User: The target is a bacterial DUF4258 domain-containing protein: MKCSQYFLSTRQRPDRQAIALEWIEEVVDHPEHRLHQSDGRLRLWARVPQAEGRWLRVVLLEDGETVHNAFFDRSFRP

The starting antibody Fv, with each chain numbered sequentially: VH: QVQLQQSGAELVRPGTSVKMSCKAAGYRFTHHPVGWIKQRPGHGLEWIGDILPLFDVINYNEKFKVKATLTADTSSVTAYMQLSSLTSEDSAIYYCTRGPPAIGGYWGQGTLVTVSA VL: DIVMTQSPSSLAMSVGQKVTLSCKSSQSLFFSKSQRKYLAWYQQKPGQSPKMLVYFASTRESGVPDRFIGSGSGTDFTLTISSVQAEDLADYFCQQGYSSPYTFGAGTKLELK

A model of the two together, with the target as the first chain:
């Protein structure tokens, strides 16, 4: 799994440390929903059973591989 | 089952260094931070730092940034902590932990370090 | 650094009594984006590693008896043992998981009369 410096720096937040890297990989490998951003980044979503079925958003850089951001998206409506 | 097996007790002289190990099993080692905790009688518990093996990213308590060096070896599934320039203040039990601070409950059995002239 | 203050420093109790241990932080441990309180409680019996009892202030770790009840908000947290048992003889520590360095309280020693 590749990640950006922004991802690494934000993991010190307590809400981000609680997000297991396995969950991020699962979203990247088996997204339930996808959206291309105008800047070339990719948004991916999937439910996380281990986290009460909450929607986890993963943002990839334009290379489609590098994890830039990951957080539970409370506003996401599929 | 998650297991953290720490190296044995160390009796060392002041001014030397010591390197202790924490061998992990039962989980995906690269994906979880390994934390280190110092326990000294009368001084309670102190968080030293952690290492996330997947990215080799280390976060230190500034108090320990010069004293401690954290490393991880994915091939041996082992995290290490080296303590340098040992003094009597470094005599303590040192624990490794798995997972984010204050969320995961997995602790090694501890490594006793005794610094004696 | 977030300072964690525990009280009392030691406490002697009889089996069956209710015990309340206090942990206060020098700043709030509530993170609004997660709605979580980043406070954990640990039990350490003589000669053993600490064992987590509670995380997120009030969530009991798997296998921990129901008599251990964590509560609190903001800067003020408690661990209540509703009916103390002989095996509860231990030191009890709180730890904040809000920001680095992840500091501990000095502990409360629980002794049985």

Expert: Every structure and effect on binding here is a computational prediction rather than a measurement.

User: Is the heavy Leu54 to Pro mutant predicted to bind more tightly than the starting design, our first reference?

Expert: No, far less tightly in the prediction. Leu54, in CDR-H2, only grazes target Met1 and Leu21, yet the mutant has no reliable pose. Such light contacts hardly explain that, but proline may distort the loop's backbone.

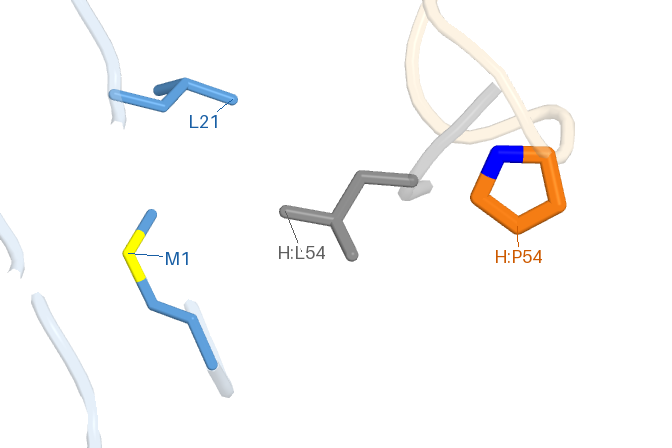
Heavy Leu54 to Pro, overlaid on the reference pose near target Met1 and Leu21, with the old side chain gray, the new orange and target residues blue. Only one of the repeated predictions is pictured each time, with dashes for its possible hydrogen bonds; the text counts only contacts that most of the models share.

User: Quick check on heavy Arg28 to Phe: gain, loss, or wash?

Expert: A large predicted loss. Arg28, in CDR-H1, forms a salt bridge with target Glu25. Phenylalanine cannot pair with that charge, which may be why the mutant finds no convincing placement.

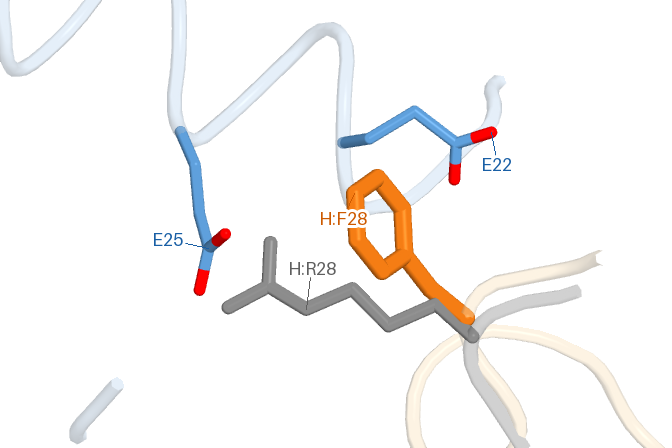
Heavy Arg28 to Phe, with target Glu22 and Glu25.

User: How's binding affected by heavy His31 to Lys?

Expert: Very negatively, as modelled. His31 rests against target Leu21, Glu22 and Glu25 and hydrogen-bonds to Glu25. With lysine the pose becomes uncertain, suggesting that a flexible positive side chain cannot replace the ring, even beside acidic residues.

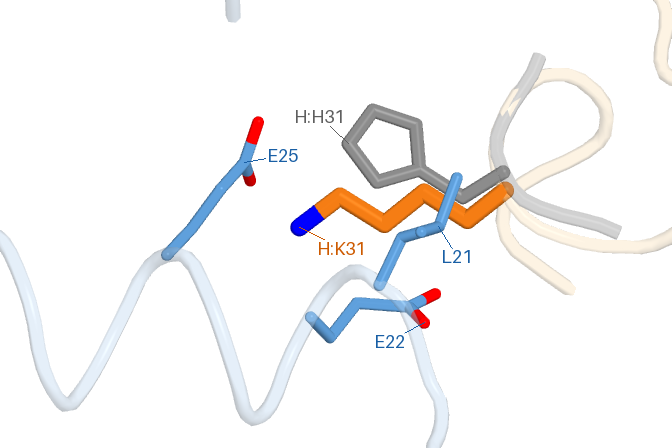
Heavy His31 to Lys, overlaid on the reference pose, with target Leu21, Glu22 and Glu25.

User: Assess whether light Phe31 to Trp damages binding.

Expert: It does; predicted binding suffers badly. Phe31, in CDR-L1, lies against target Arg13, Pro14 and Asp15. The mutant cannot be placed reliably, perhaps because the larger ring does not fit.

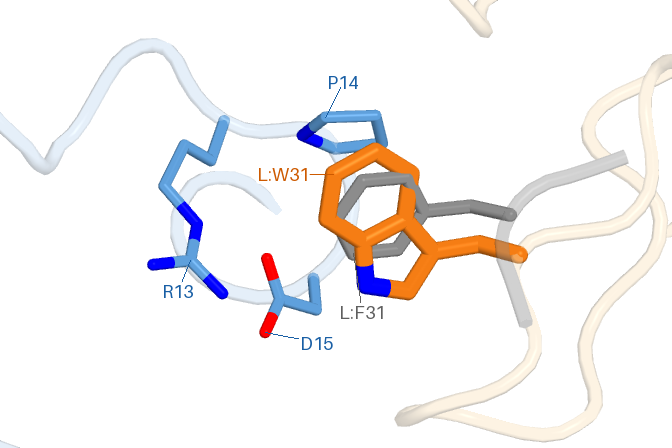
Light Phe31 to Trp, with target Arg13, Pro14 and Asp15.

User: Should I expect heavy His31 to Tyr, together with light Lys33 to Ser, to leave binding intact or change it?

Expert: Expect a change for the better. Heavy Tyr31 keeps histidine's packing and hydrogen bond and also reaches target Met1, which heavy Phe55 releases. Light Lys33 puts a positive charge beside target Arg13, whereas serine hydrogen-bonds to target Arg13 and Asp15. Broader packing or relieved repulsion could be responsible, and both edits enter the reference.

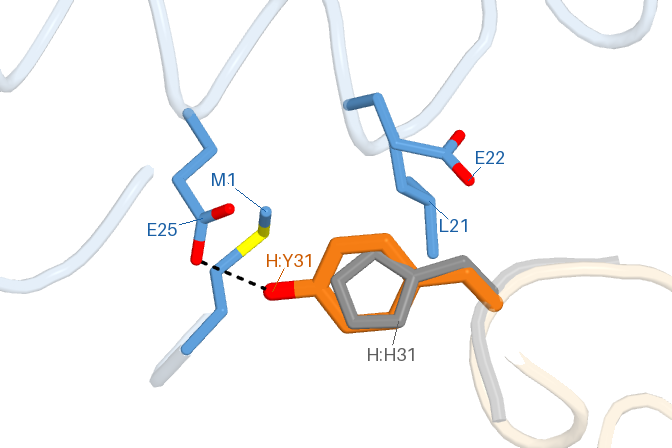
Heavy His31 to Tyr, with target Met1, Leu21, Glu22 and Glu25.

User: What does light Ser34 to Asp do to affinity?

Expert: It raises predicted affinity greatly. Serine just brushes target Asp15, while aspartate packs against it and makes a backbone hydrogen bond with target Arg54. Light Tyr38 gains hydrogen bonds to the backbone of target Pro14 and Asp15, and heavy Phe55 regains target Met1, though light Ser33 loses its bond to Asp15. CDR-L1 seems to seat better, and this mutant becomes the reference.

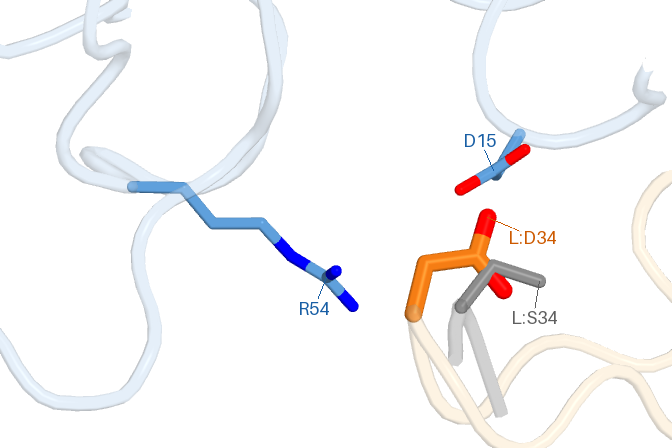
Light Ser34 to Asp, with target Asp15 and Arg54.

User: Does the heavy Pro53 to Ser mutant bind more tightly than the reference?

Expert: No, it is predicted to bind about as tightly. Neither residue keeps steady contact with the target. Heavy Phe55 picks up target Leu21, while light Asp34 loses its bond to target Arg54. The reference keeps proline.

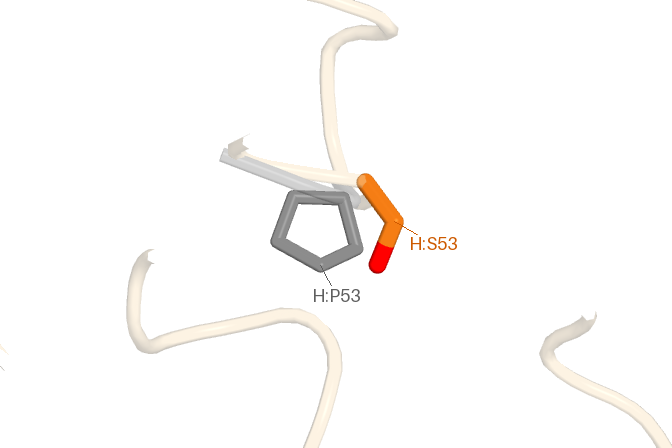
Heavy Pro53 to Ser, with no target residue close enough to draw.

User: Light Asp34 to Trp: gain, loss, or wash?

Expert: A steep computed loss. Aspartate fits against target Asp15 and Arg54, but tryptophan leaves no dependable pose. This polar spot probably cannot accommodate so bulky a ring.

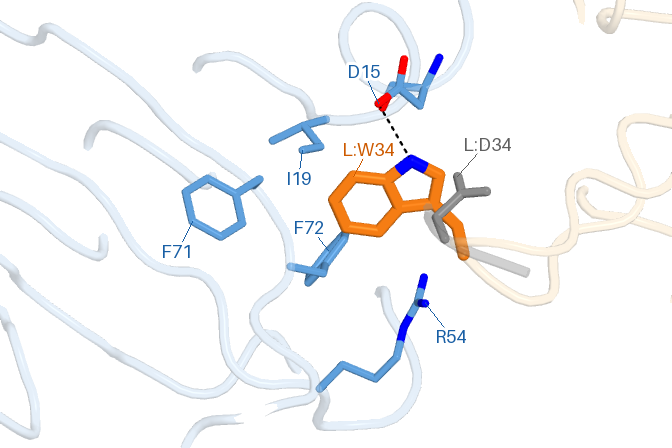
Light Asp34 to Trp, with target Asp15, Ile19, Arg54, Phe71 and Phe72.

User: How's binding affected by heavy Leu54 to Ile?

Expert: It isn't, really, in the prediction. Both side chains skim target Met1 and Leu21, and packing on Met1 shifts from heavy Phe55 to heavy Tyr31. This tolerance fits the idea that proline's problem lies in the backbone. Leucine stays.

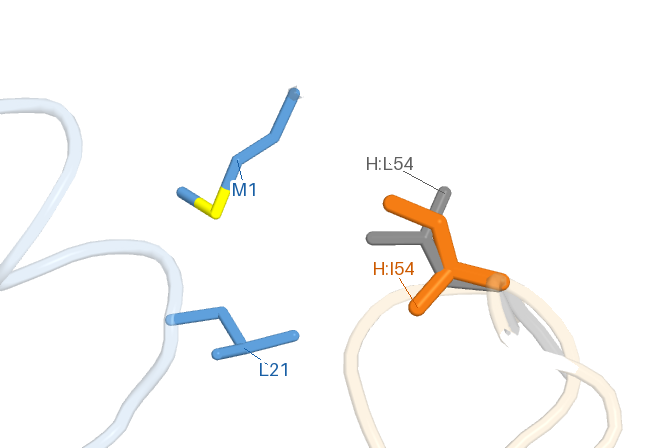
Heavy Leu54 to Ile, with target Met1 and Leu21.

User: Assess whether light Arg36 to Asp damages binding.

Expert: It does; modelled binding suffers severely. Arginine pairs with target Glu52 but sits near the like charge of target Arg54. Aspartate bridges to Arg54 instead, yet light Phe31 and Ser33 lose their contacts with target Arg13, and light Asp34 stops packing against target Asp15. The new salt bridge apparently comes at the expense of the surrounding loop.

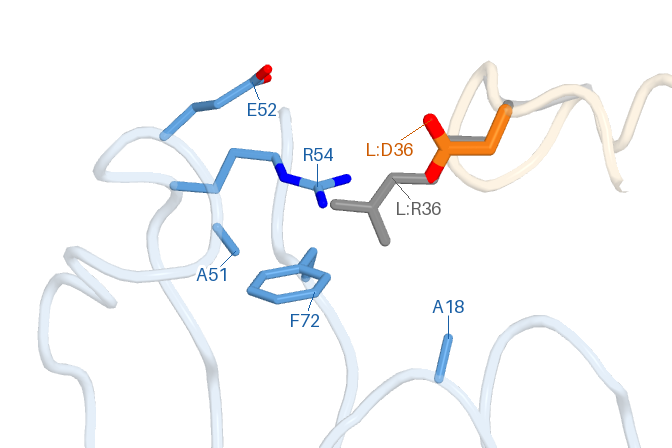
Light Arg36 to Asp, with target residues including Glu52 and Arg54.

User: Should I expect heavy Ile103 to Met plus light Tyr38 to Leu to leave binding intact?

Expert: No, expect a change much for the worse. In the reference, Ile103 touches target Ala18, while Tyr38 packs against target Pro14 and hydrogen-bonds to the backbone there and at Asp15. The mutant has no trustworthy pose. Leucine's side chain cannot make those bonds, but either edit could be at fault.

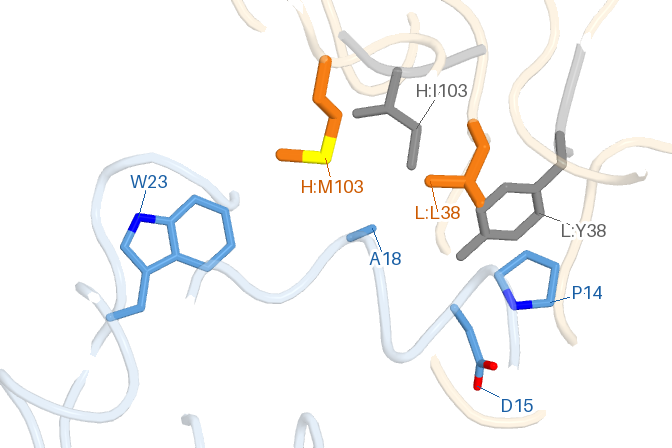
Light Tyr38 to Leu and heavy Ile103 to Met, with target Pro14, Asp15, Ala18 and Trp23.

User: What do heavy Pro100 to Asp and light Tyr38 to Met do to affinity?

Expert: They reduce predicted affinity sharply. The edits remove a proline resting on target Gln17 and the tyrosine hydroxyl that holds the target's backbone, and no clear pose emerges. Losing light Tyr38 is again a plausible cause, though it is not isolated.

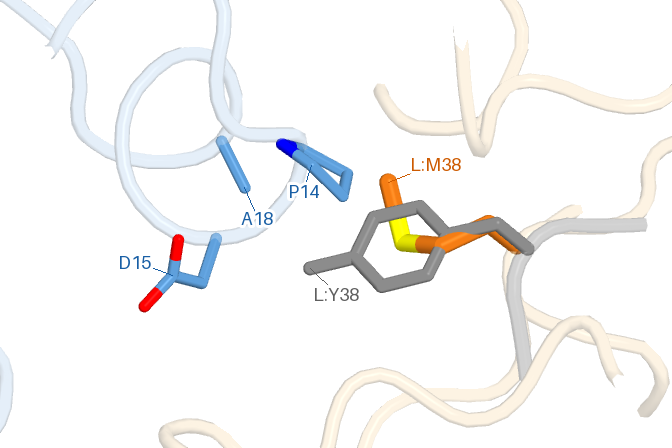
Light Tyr38 to Met, overlaid on the reference pose, with target Pro14, Asp15 and Ala18.

User: Does the mutant with heavy Pro33 to Asn and light Ser33 to Asp bind more tightly than the reference?

Expert: No, about as tightly, by prediction. Heavy position 33 makes no lasting target contact either way. Light Asp33 turns serine's hydrogen bond with target Arg13 into a salt bridge, but lies near the negative target Asp15, so attraction and repulsion may cancel. Neither edit is kept.

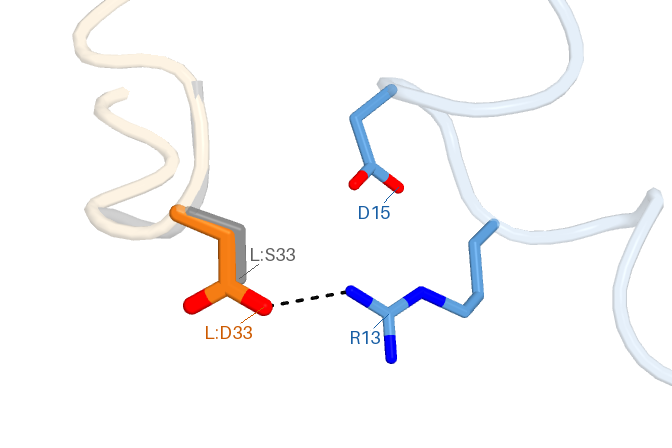
Light Ser33 to Asp, with target Arg13 and Asp15.

User: Quick check on heavy Gly105 to Phe: gain, loss, or wash?

Expert: A predicted gain, giving a new reference. Neither residue steadily touches the target, so the effect is probably indirect, through the shape of CDR-H3. Heavy Ala102 now packs against target Pro14 and forms a backbone hydrogen bond with target Gln17. Meanwhile light Ser33, Asp34 and Arg36 lose their respective bonds to target Arg13, Arg54 and Glu52.

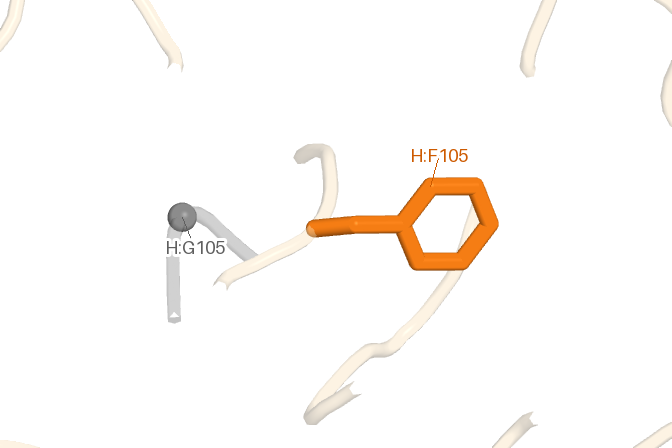
Heavy Gly105 to Phe, with the old binder overlaid on the new pose and no target residue close enough to draw.

User: How's binding affected by light Ser33 to Thr with light Tyr98 to Phe?

Expert: Hardly at all, as computed. Before and after, light position 33 only grazes target Arg13, Asp15 and Arg74, and light position 98, in CDR-L3, brushes target Pro14. Conservative edits at such loose contacts presumably matter little. The reference stands.

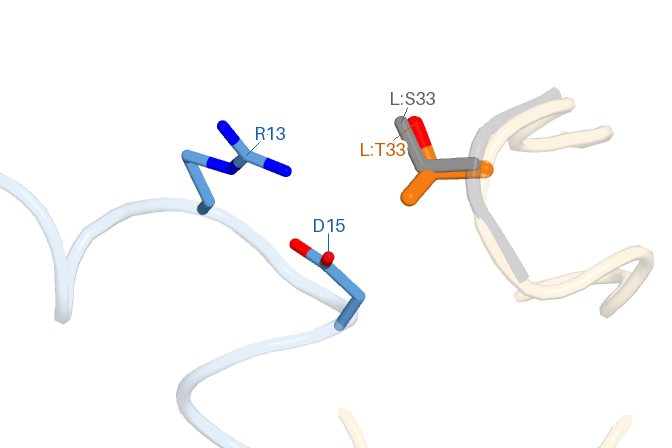
Light Ser33 to Thr, with target Arg13 and Asp15.

User: Assess whether light Ser33 to Met damages binding.

Expert: It doesn't; predicted binding is stable. Like serine, methionine scarcely reaches target Arg13, Asp15 and Arg74, which suggests spare room at this edge. Serine stays.

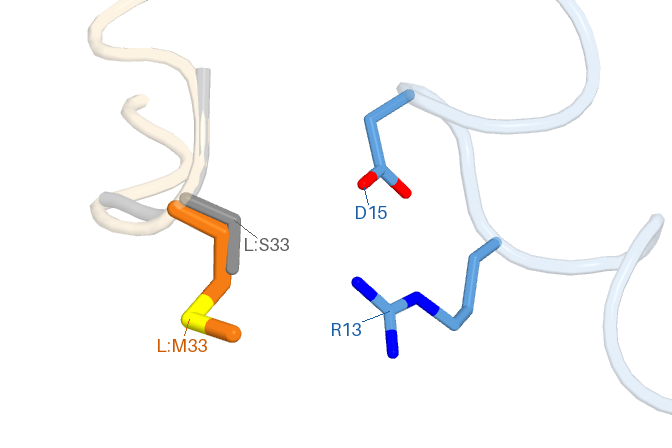
Light Ser33 to Met, with target Arg13 and Asp15.

User: Which design is best overall?

Expert: The one carrying heavy His31 to Tyr, heavy Gly105 to Phe, light Lys33 to Ser and light Ser34 to Asp, which is predicted to bind far better than the start: VH: QVQLQQSGAELVRPGTSVKMSCKAAGYRFTYHPVGWIKQRPGHGLEWIGDILPLFDVINYNEKFKVKATLTADTSSVTAYMQLSSLTSEDSAIYYCTRGPPAIGFYWGQGTLVTVSA VL: DIVMTQSPSSLAMSVGQKVTLSCKSSQSLFFSSDQRKYLAWYQQKPGQSPKMLVYFASTRESGVPDRFIGSGSGTDFTLTISSVQAEDLADYFCQQGYSSPYTFGAGTKLELK

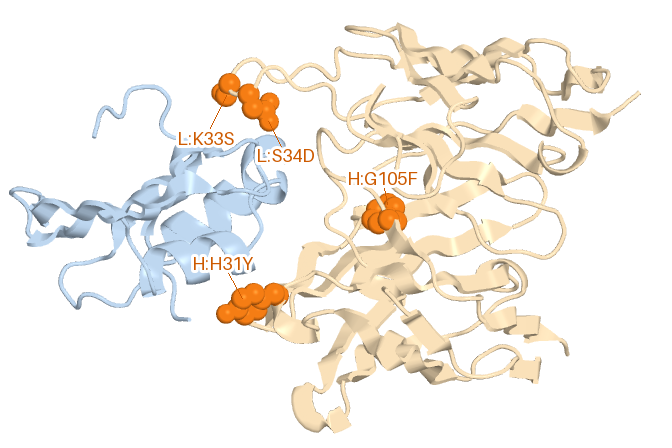
The final complex, with the target pale blue, the binder pale orange and side chains that differ from the start as orange spheres.

User: What does this target want from a binder?

Expert: Along the target helix bearing Leu21, Glu22 and Glu25, the predictions favor a positive heavy Arg28 and hydrogen-bonding rings, as in heavy Tyr31 and His32. Hydrophobic heavy Leu52, Phe55 and Val57, never edited here, cover target Met1, Cys3, Leu8 and Leu21.

Around target Arg13 to Ala18, they favor light Phe31 for packing, a compact aspartate at light 34 and probably the hydroxyl-bearing ring of light Tyr38. Heavy Pro100, Ala102 and Ile103 add nonpolar contact, apparently helped indirectly by heavy Phe105, and light Tyr102 hydrogen-bonds to target Gln17. Light 33 accepts varied side chains, though lysine may repel target Arg13.

The predictions disfavor proline at heavy 54, phenylalanine at heavy 28, lysine at heavy 31, tryptophan at light 31 or 34, and charge reversal at light 36, even though that creates a new salt bridge.